# Fitting a nanobody to a charged, helical patch of a PucR domain

Charged side chains are awkward things to bind. Water already satisfies them, so a binder that covers them must offer something in return. Our site, on a PucR C-terminal helix-turn-helix domain-containing protein from Lactobacillaceae, poses this problem. Its mostly helical surface mixes acids (E15, E16, E22, E59) and bases (K63, R64) with greasy and aromatic residues (L20, M26, Y56, M60, Y62).

The target sequence: MKKLSRVQDSRLYPEEMDQLLENHEMFETIREFFRQNESVKKTSQALITHPNTVRYRLEMIYKRTGLDYRLTNDKFLIYIAFIKKLLAKVNNE

The starting binder, a 120-residue nanobody: QVQLQESGGGLVQAGGSLRLSCAASGSISSIDSMGWYRQAPGKQRELVAAINRRGRAVYANSVKGRFTISRDNAANTVYLQMNSLKPEDTAVYYCNVNASLSSSSFRDYWGQGTQVTVSS

Modelled complex:
Amino acid sequence: MKKLSRVQDSRLYPEEMDQLLENHEMFETIREFFRQNESVKKTSQALITHPNTVRYRLEMIYKRTGLDYRLTNDKFLIYIAFIKKLLAKVNNE
Amino acid sequence: QVQLQESGGGLVQAGGSLRLSCAASGSISSIDSMGWYRQAPGKQRELVAAINRRGRAVYANSVKGRFTISRDNAANTVYLQMNSLKPEDTAVYYCNVNASLSSSSFRDYWGQGTQVTVSS
């Protein structure tokens, strides 16, 4: 917990990632995208939505934060932000 | 709510240039990103370029090095300078604004679209 709270420092990832992760559909899409090994098709199937909806949500990350989910370094930062949010949800439940 | 007024577009020969503009008004303090999408006939709408609140610009790979997005903060207007235009850039271009409605929700606002046609 304390280690991940230091990750909130904007020097690691744009704070806009935290804002996006407050949105339920964005959170679930990011969760499932990584669970499905970054397959848009499998992610859309798991979420019971169109692949274009998944692409749109991933694109939202890009246009709001500048992080490109297709680049290794940026994926790492997106996943760090996701894990931090996931741990915060577990601790509050 | 956000109101958008877009202009620009038209017909140009391959290799030419065009500049699109989009002015935002209304609840402008809630705007998190401004930019452009495009849609060609029979294709899905795609992000072309966007610039966020902090001035970070992002581009589709197909336009990097040819298109430049910029923002006039005083006028709340974004510009898309399109250079070295190719026939495959032919599309309707839509201004897009993404704004926060709350800490956990956001909304897109769309312009009416402007046609860009690049002749070979």

Residues are numbered sequentially along each chain, not by an antibody scheme. The structures, and every verdict on whether binding rises or falls, come from computation rather than measurement.

At the start, the nanobody's CDR3 loop reaches the target's L20, E22, N23, Y56 and M60. CDR2 runs along target residues 62 to 66, CDR1 meets R64, and the framework touches E59, Y62 and K63. All mutations are in the nanobody, and each mutant is compared with the parent sequence, meaning the best design up to that point.

## 1. What does R56→K do in CDR2?

The modelled interface improves. The arginine rests on the target's G66 and hydrogen-bonds to the backbone of T65, whereas lysine keeps only the G66 contact. The binder's R54 also loses its salt bridge with target E15. These losses don't explain the gain, but K56 joins the parent sequence.

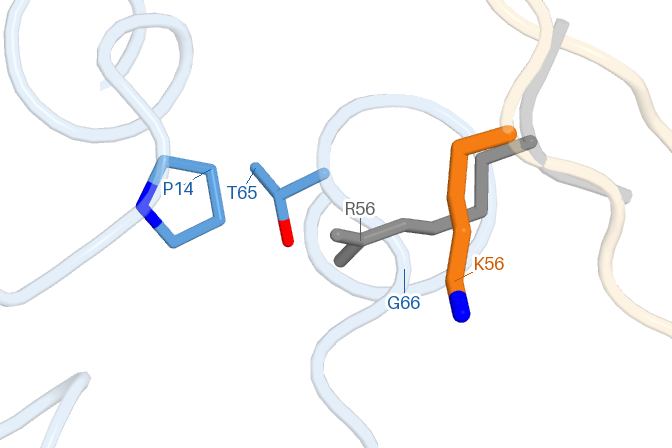
R56→K beside the target's P14, T65 and G66, with the old side chain gray, the new one orange and target residues blue. In every panel, a dashed line is a polar contact in that particular model; the text counts only contacts that most of the models share.

## 2. How does V58→N fare?

Predicted binding is weaker. Valine at this CDR2 position lies against the target's Y62 and G66. Asparagine still touches Y62 and hydrogen-bonds to its backbone, but leaves G66. The new bond may not repay the cost of pulling an amide out of water, and V58 stays.

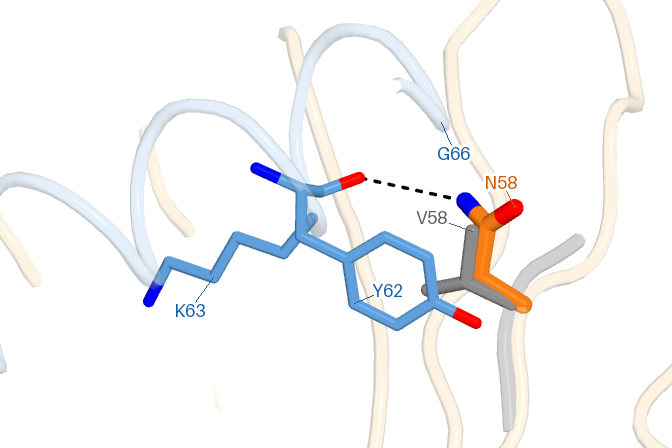
V58→N with the target's Y62, K63 and G66.

## 3. What happens with D108→S in CDR3?

The calculation strongly disfavors it and cannot place the nanobody with confidence. In the parent sequence, D108 leans on the target's Y56, hydrogen-bonds to it and forms a salt bridge with K63. Serine is shorter and uncharged, so it probably cannot serve both partners.

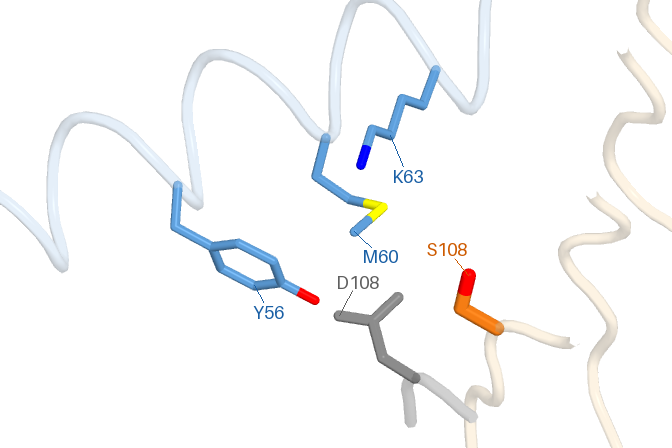
D108→S with the target's Y56, M60 and K63.

## 4. And N98→V, in the same loop?

This mutant is expected to be a stronger binder. The asparagine touches the target's M60 and K63 and hydrogen-bonds to R64. Valine keeps just M60, while the binder's N52 settles against R64. A nonpolar side chain is plausibly a better neighbor for methionine, even at the price of a hydrogen bond. V98 is carried forward.

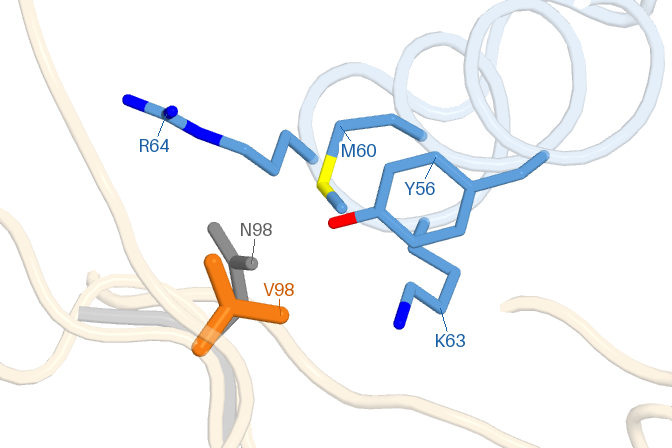
N98→V among the target's Y56, M60, K63 and R64.

## 5. What comes of pairing A50→V/S104→G?

The modelled interface deteriorates sharply, and no reliable pose emerges. In the parent sequence, A50 of CDR2 sits against the target's K63, while S104 of CDR3 touches E22 and hydrogen-bonds through its backbone to N23. Valine could crowd the lysine and glycine could loosen the loop, but this mutant cannot separate the two effects.

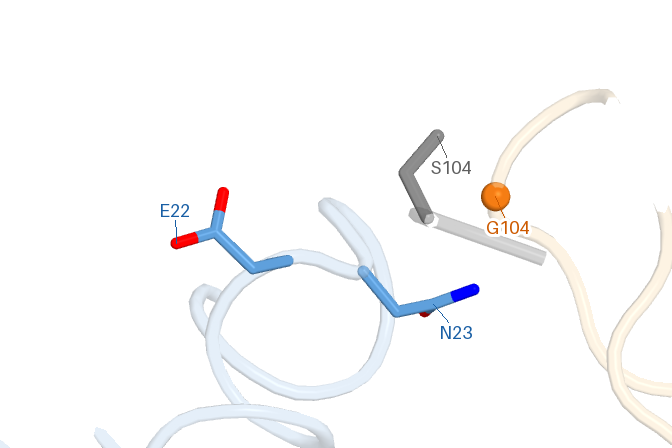
S104→G, laid onto the parent's pose, near the target's E22 and N23.

## 6. What about V58→I/S104→R?

Predicted binding is much weaker. R104 makes a salt bridge with the target's E22 but lacks the backbone bond to N23, and I58 touches Y62 but not G66. Elsewhere, the binder's A50 leaves target K63 and its N52 leaves R64, while its S33 and Y59 find K63 and R70, respectively. The nanobody seems to have shifted, though neither mutation alone can be blamed.

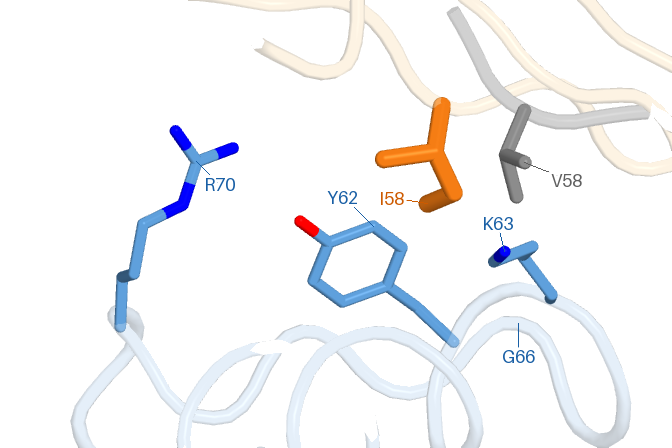
V58→I with the target's Y62, K63, G66 and R70.

## 7. How does V58→N behave now that V98 is present?

It is heavily disfavored by the calculation, this time without a trustworthy pose. Valine again starts out against the target's Y62 and G66. The parent's contacts don't explain the larger penalty, but both tests suggest that this spot prefers a small hydrocarbon to an amide.

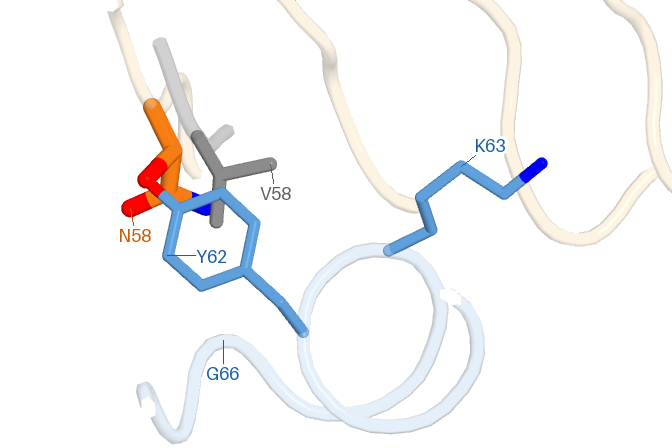
V58→N beside the target's Y62, K63 and G66.

## 8. What is the effect of D32→L/F106→W?

Predicted binding is stronger. In CDR3, tryptophan keeps phenylalanine's contacts with the target's L20, N23, M26 and M60 and adds a hydrogen bond to Y56. In CDR1, leucine gives up aspartate's salt bridge with target R64 and only grazes that residue. An indole, with its broad face and polar NH, looks well suited to a greasy patch edged by tyrosine, but the credit belongs to the pair. Both enter the parent sequence.

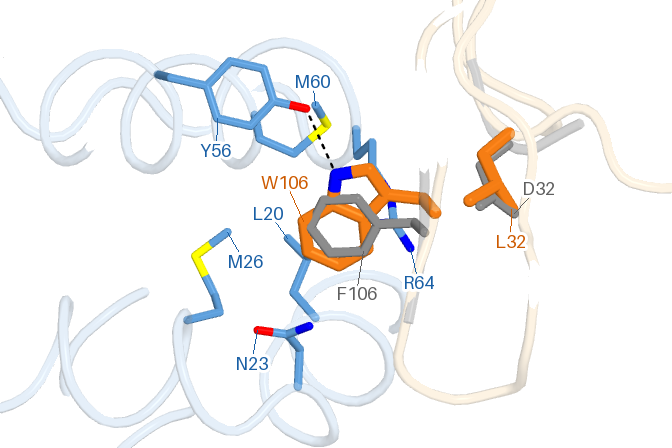
F106→W and D32→L with the target's L20, N23, M26, Y56, M60 and R64.

## 9. Where does N52→D lead?

The mutant is expected to be a far weaker binder, and its placement is uncertain. N52, in CDR2, rests on the target's R64 and hydrogen-bonds to its backbone. An acid beside arginine sounds attractive, but if the bonding partner is the backbone carbonyl, it needs a donor. Asparagine has one and aspartate does not.

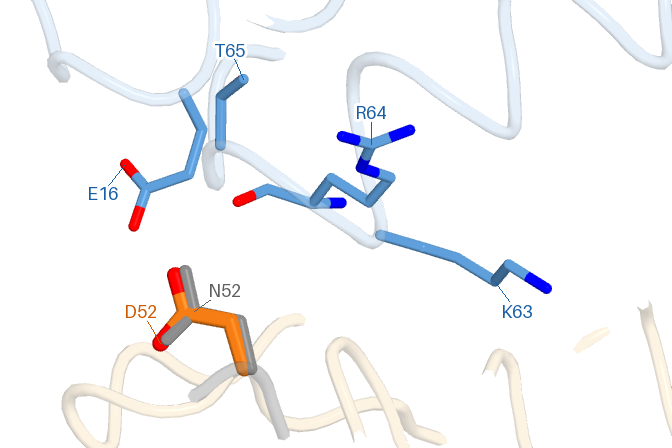
N52→D, laid onto the parent's pose, near the target's E16, K63, R64 and T65.

## 10. What does A50→E do?

The calculation disfavors it by a wide margin and finds no convincing complex. Glutamate could in principle pair with the target's K63, but alanine already sits directly against that lysine. There may be no room for more, which would also fit the earlier mutant containing V50.

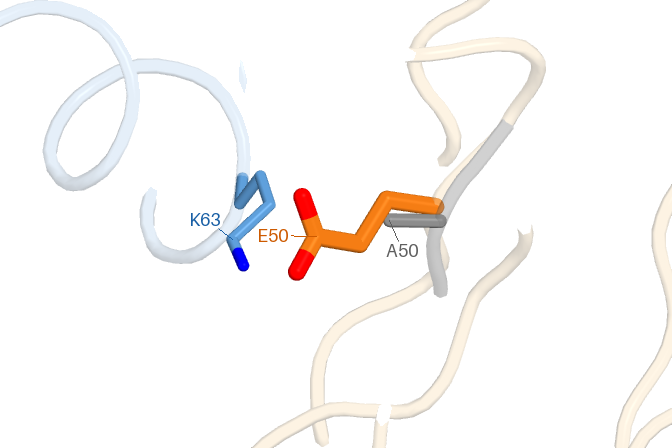
A50→E, laid onto the parent's pose, next to the target's K63.

## 11. How does N52→Y/S105→A turn out?

Here the modelled interface deteriorates badly, leaving the pose in doubt. Tyrosine replaces the compact amide that bonds to the backbone of target R64, while alanine replaces a CDR3 serine that only brushes target N23. The ring is the likelier culprit, although neither mutation is tested alone.

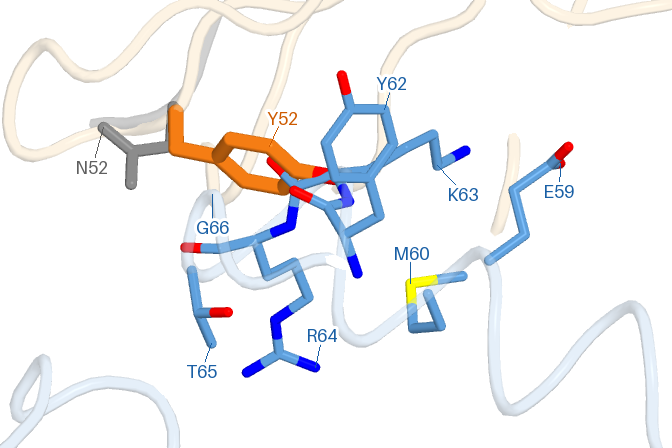
N52→Y, laid onto the parent's pose, with the target's E59, M60 and Y62 through G66.

## 12. What if the mutation is D108→I?

Predicted binding becomes far weaker, with no dependable pose. Isoleucine might lie against the ring of target Y56, but it can neither hydrogen-bond to that tyrosine nor balance the charge of K63, as aspartate does. Packing alone is apparently not enough.

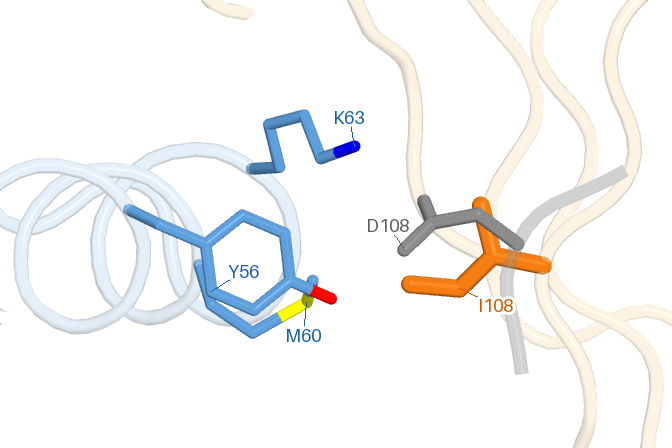
D108→I, laid onto the parent's pose, with the target's Y56, M60 and K63.

## 13. And D108→N?

This too is expected to be a much weaker binder, and it cannot be positioned confidently. Asparagine has nearly aspartate's shape and could still hydrogen-bond to the target's Y56, but it cannot form a salt bridge with K63. Together with serine and isoleucine, it points to the importance of the negative charge.

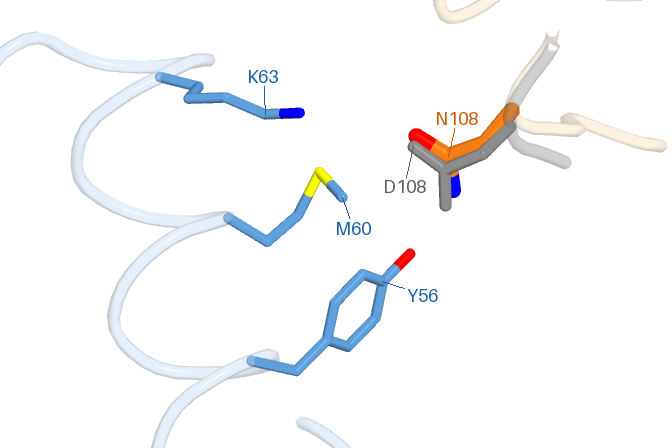
D108→N, laid onto the parent's pose, beside the target's Y56, M60 and K63.

## 14. What follows from L32→M/N52→D?

The pair is strongly disfavored by the calculation, and the pose is again unresolved. In the parent sequence, L32 scarcely reaches the target's R64, whereas N52 bonds to its backbone. Since D52 alone gives a similar result, we learn only that methionine does not rescue it.

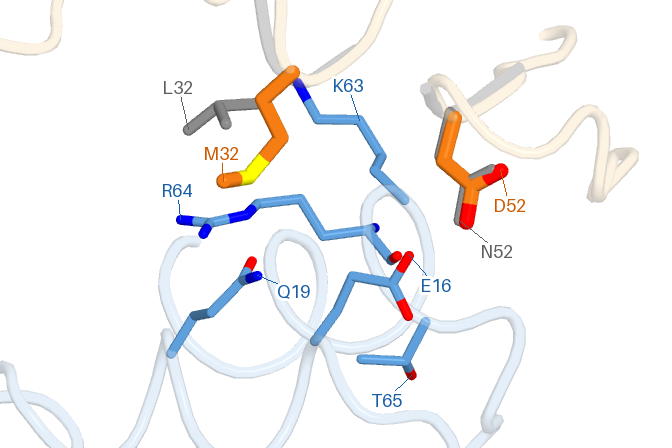
N52→D and L32→M, laid onto the parent's pose, near the target's E16, Q19, K63, R64 and T65.

## 15. How does L32→V compare?

The modelled interface deteriorates. Valine makes fuller contact with the target's R64 than leucine does, but the binder's N52 loses its bond to that residue's backbone, and its L47 and A50 come off target K63. New contacts, including binder S33 with K63 and binder Y59 with R70, suggest a shift into a less favorable position.

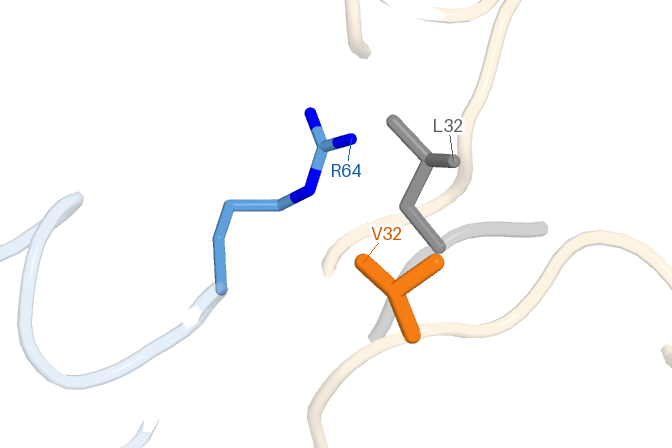
L32→V next to the target's R64.

## 16. What does L32→F give?

Predicted binding is far weaker, and the model offers no firm pose. A ring could stack on the target's R64, yet it may be too bulky here. Leucine's glancing contact with that arginine does little to explain why the position is so sensitive.

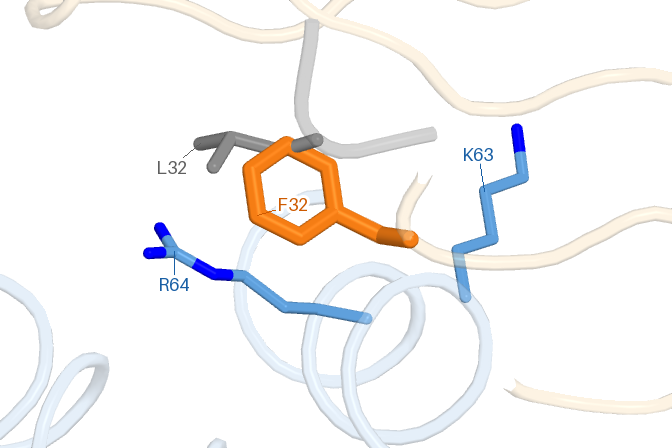
L32→F near the target's K63 and R64.

## 17. What happens with K56→Y?

This mutant is expected to be a weaker binder. The new tyrosine keeps lysine's contact with the target's G66 and adds T65. However, the binder's N52 no longer rests on target R64, and its D108 loses the salt bridge with K63. A local gain seems to cost more valuable contacts elsewhere, so K56 stays.

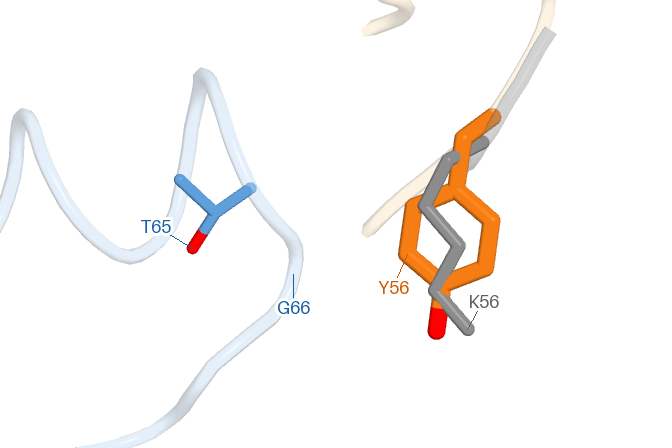
K56→Y with the target's T65 and G66.

## What this target wants from a binder

The best design is mutant 8, carrying D32→L/R56→K/N98→V/F106→W. Its predicted binding is much stronger than that of the starting nanobody, and its interface is modelled with confidence.

Its sequence: QVQLQESGGGLVQAGGSLRLSCAASGSISSILSMGWYRQAPGKQRELVAAINRRGKAVYANSVKGRFTISRDNAANTVYLQMNSLKPEDTAVYYCNVVASLSSSSWRDYWGQGTQVTVSS

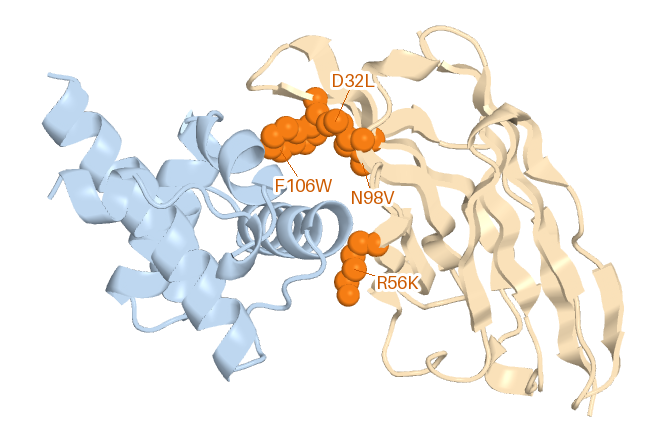
The final complex, with the target pale blue, the binder pale orange and side chains that differ from the start as orange spheres.

The predictions favor an interface built around the target's K63. The binder's D108 pairs with that lysine and bonds to target Y56, and none of the neutral replacements tried can stand in for it. The binder's Y37 and N96 also hydrogen-bond to K63, with L47 and a small A50 alongside. Of these four, only A50 was varied.

Over the target's L20, M26 and M60, the calculation prefers largely nonpolar cover: valine at binder position 98 and tryptophan at 106, the latter tested only together with L32. Along target residues 62 to 66, it favors a neutral amide at binder position 52 for the R64 backbone, lysine at 56 for G66, and valine at 58 for Y62. At binder position 32, leucine does better than valine or phenylalanine.

The predictions argue against removing the charge at binder position 108, enlarging 50, putting an acid at 52 or placing an amide at 58. They also caution against chasing a single salt bridge or extra contact when it comes with a looser hold on the target's K63 and R64.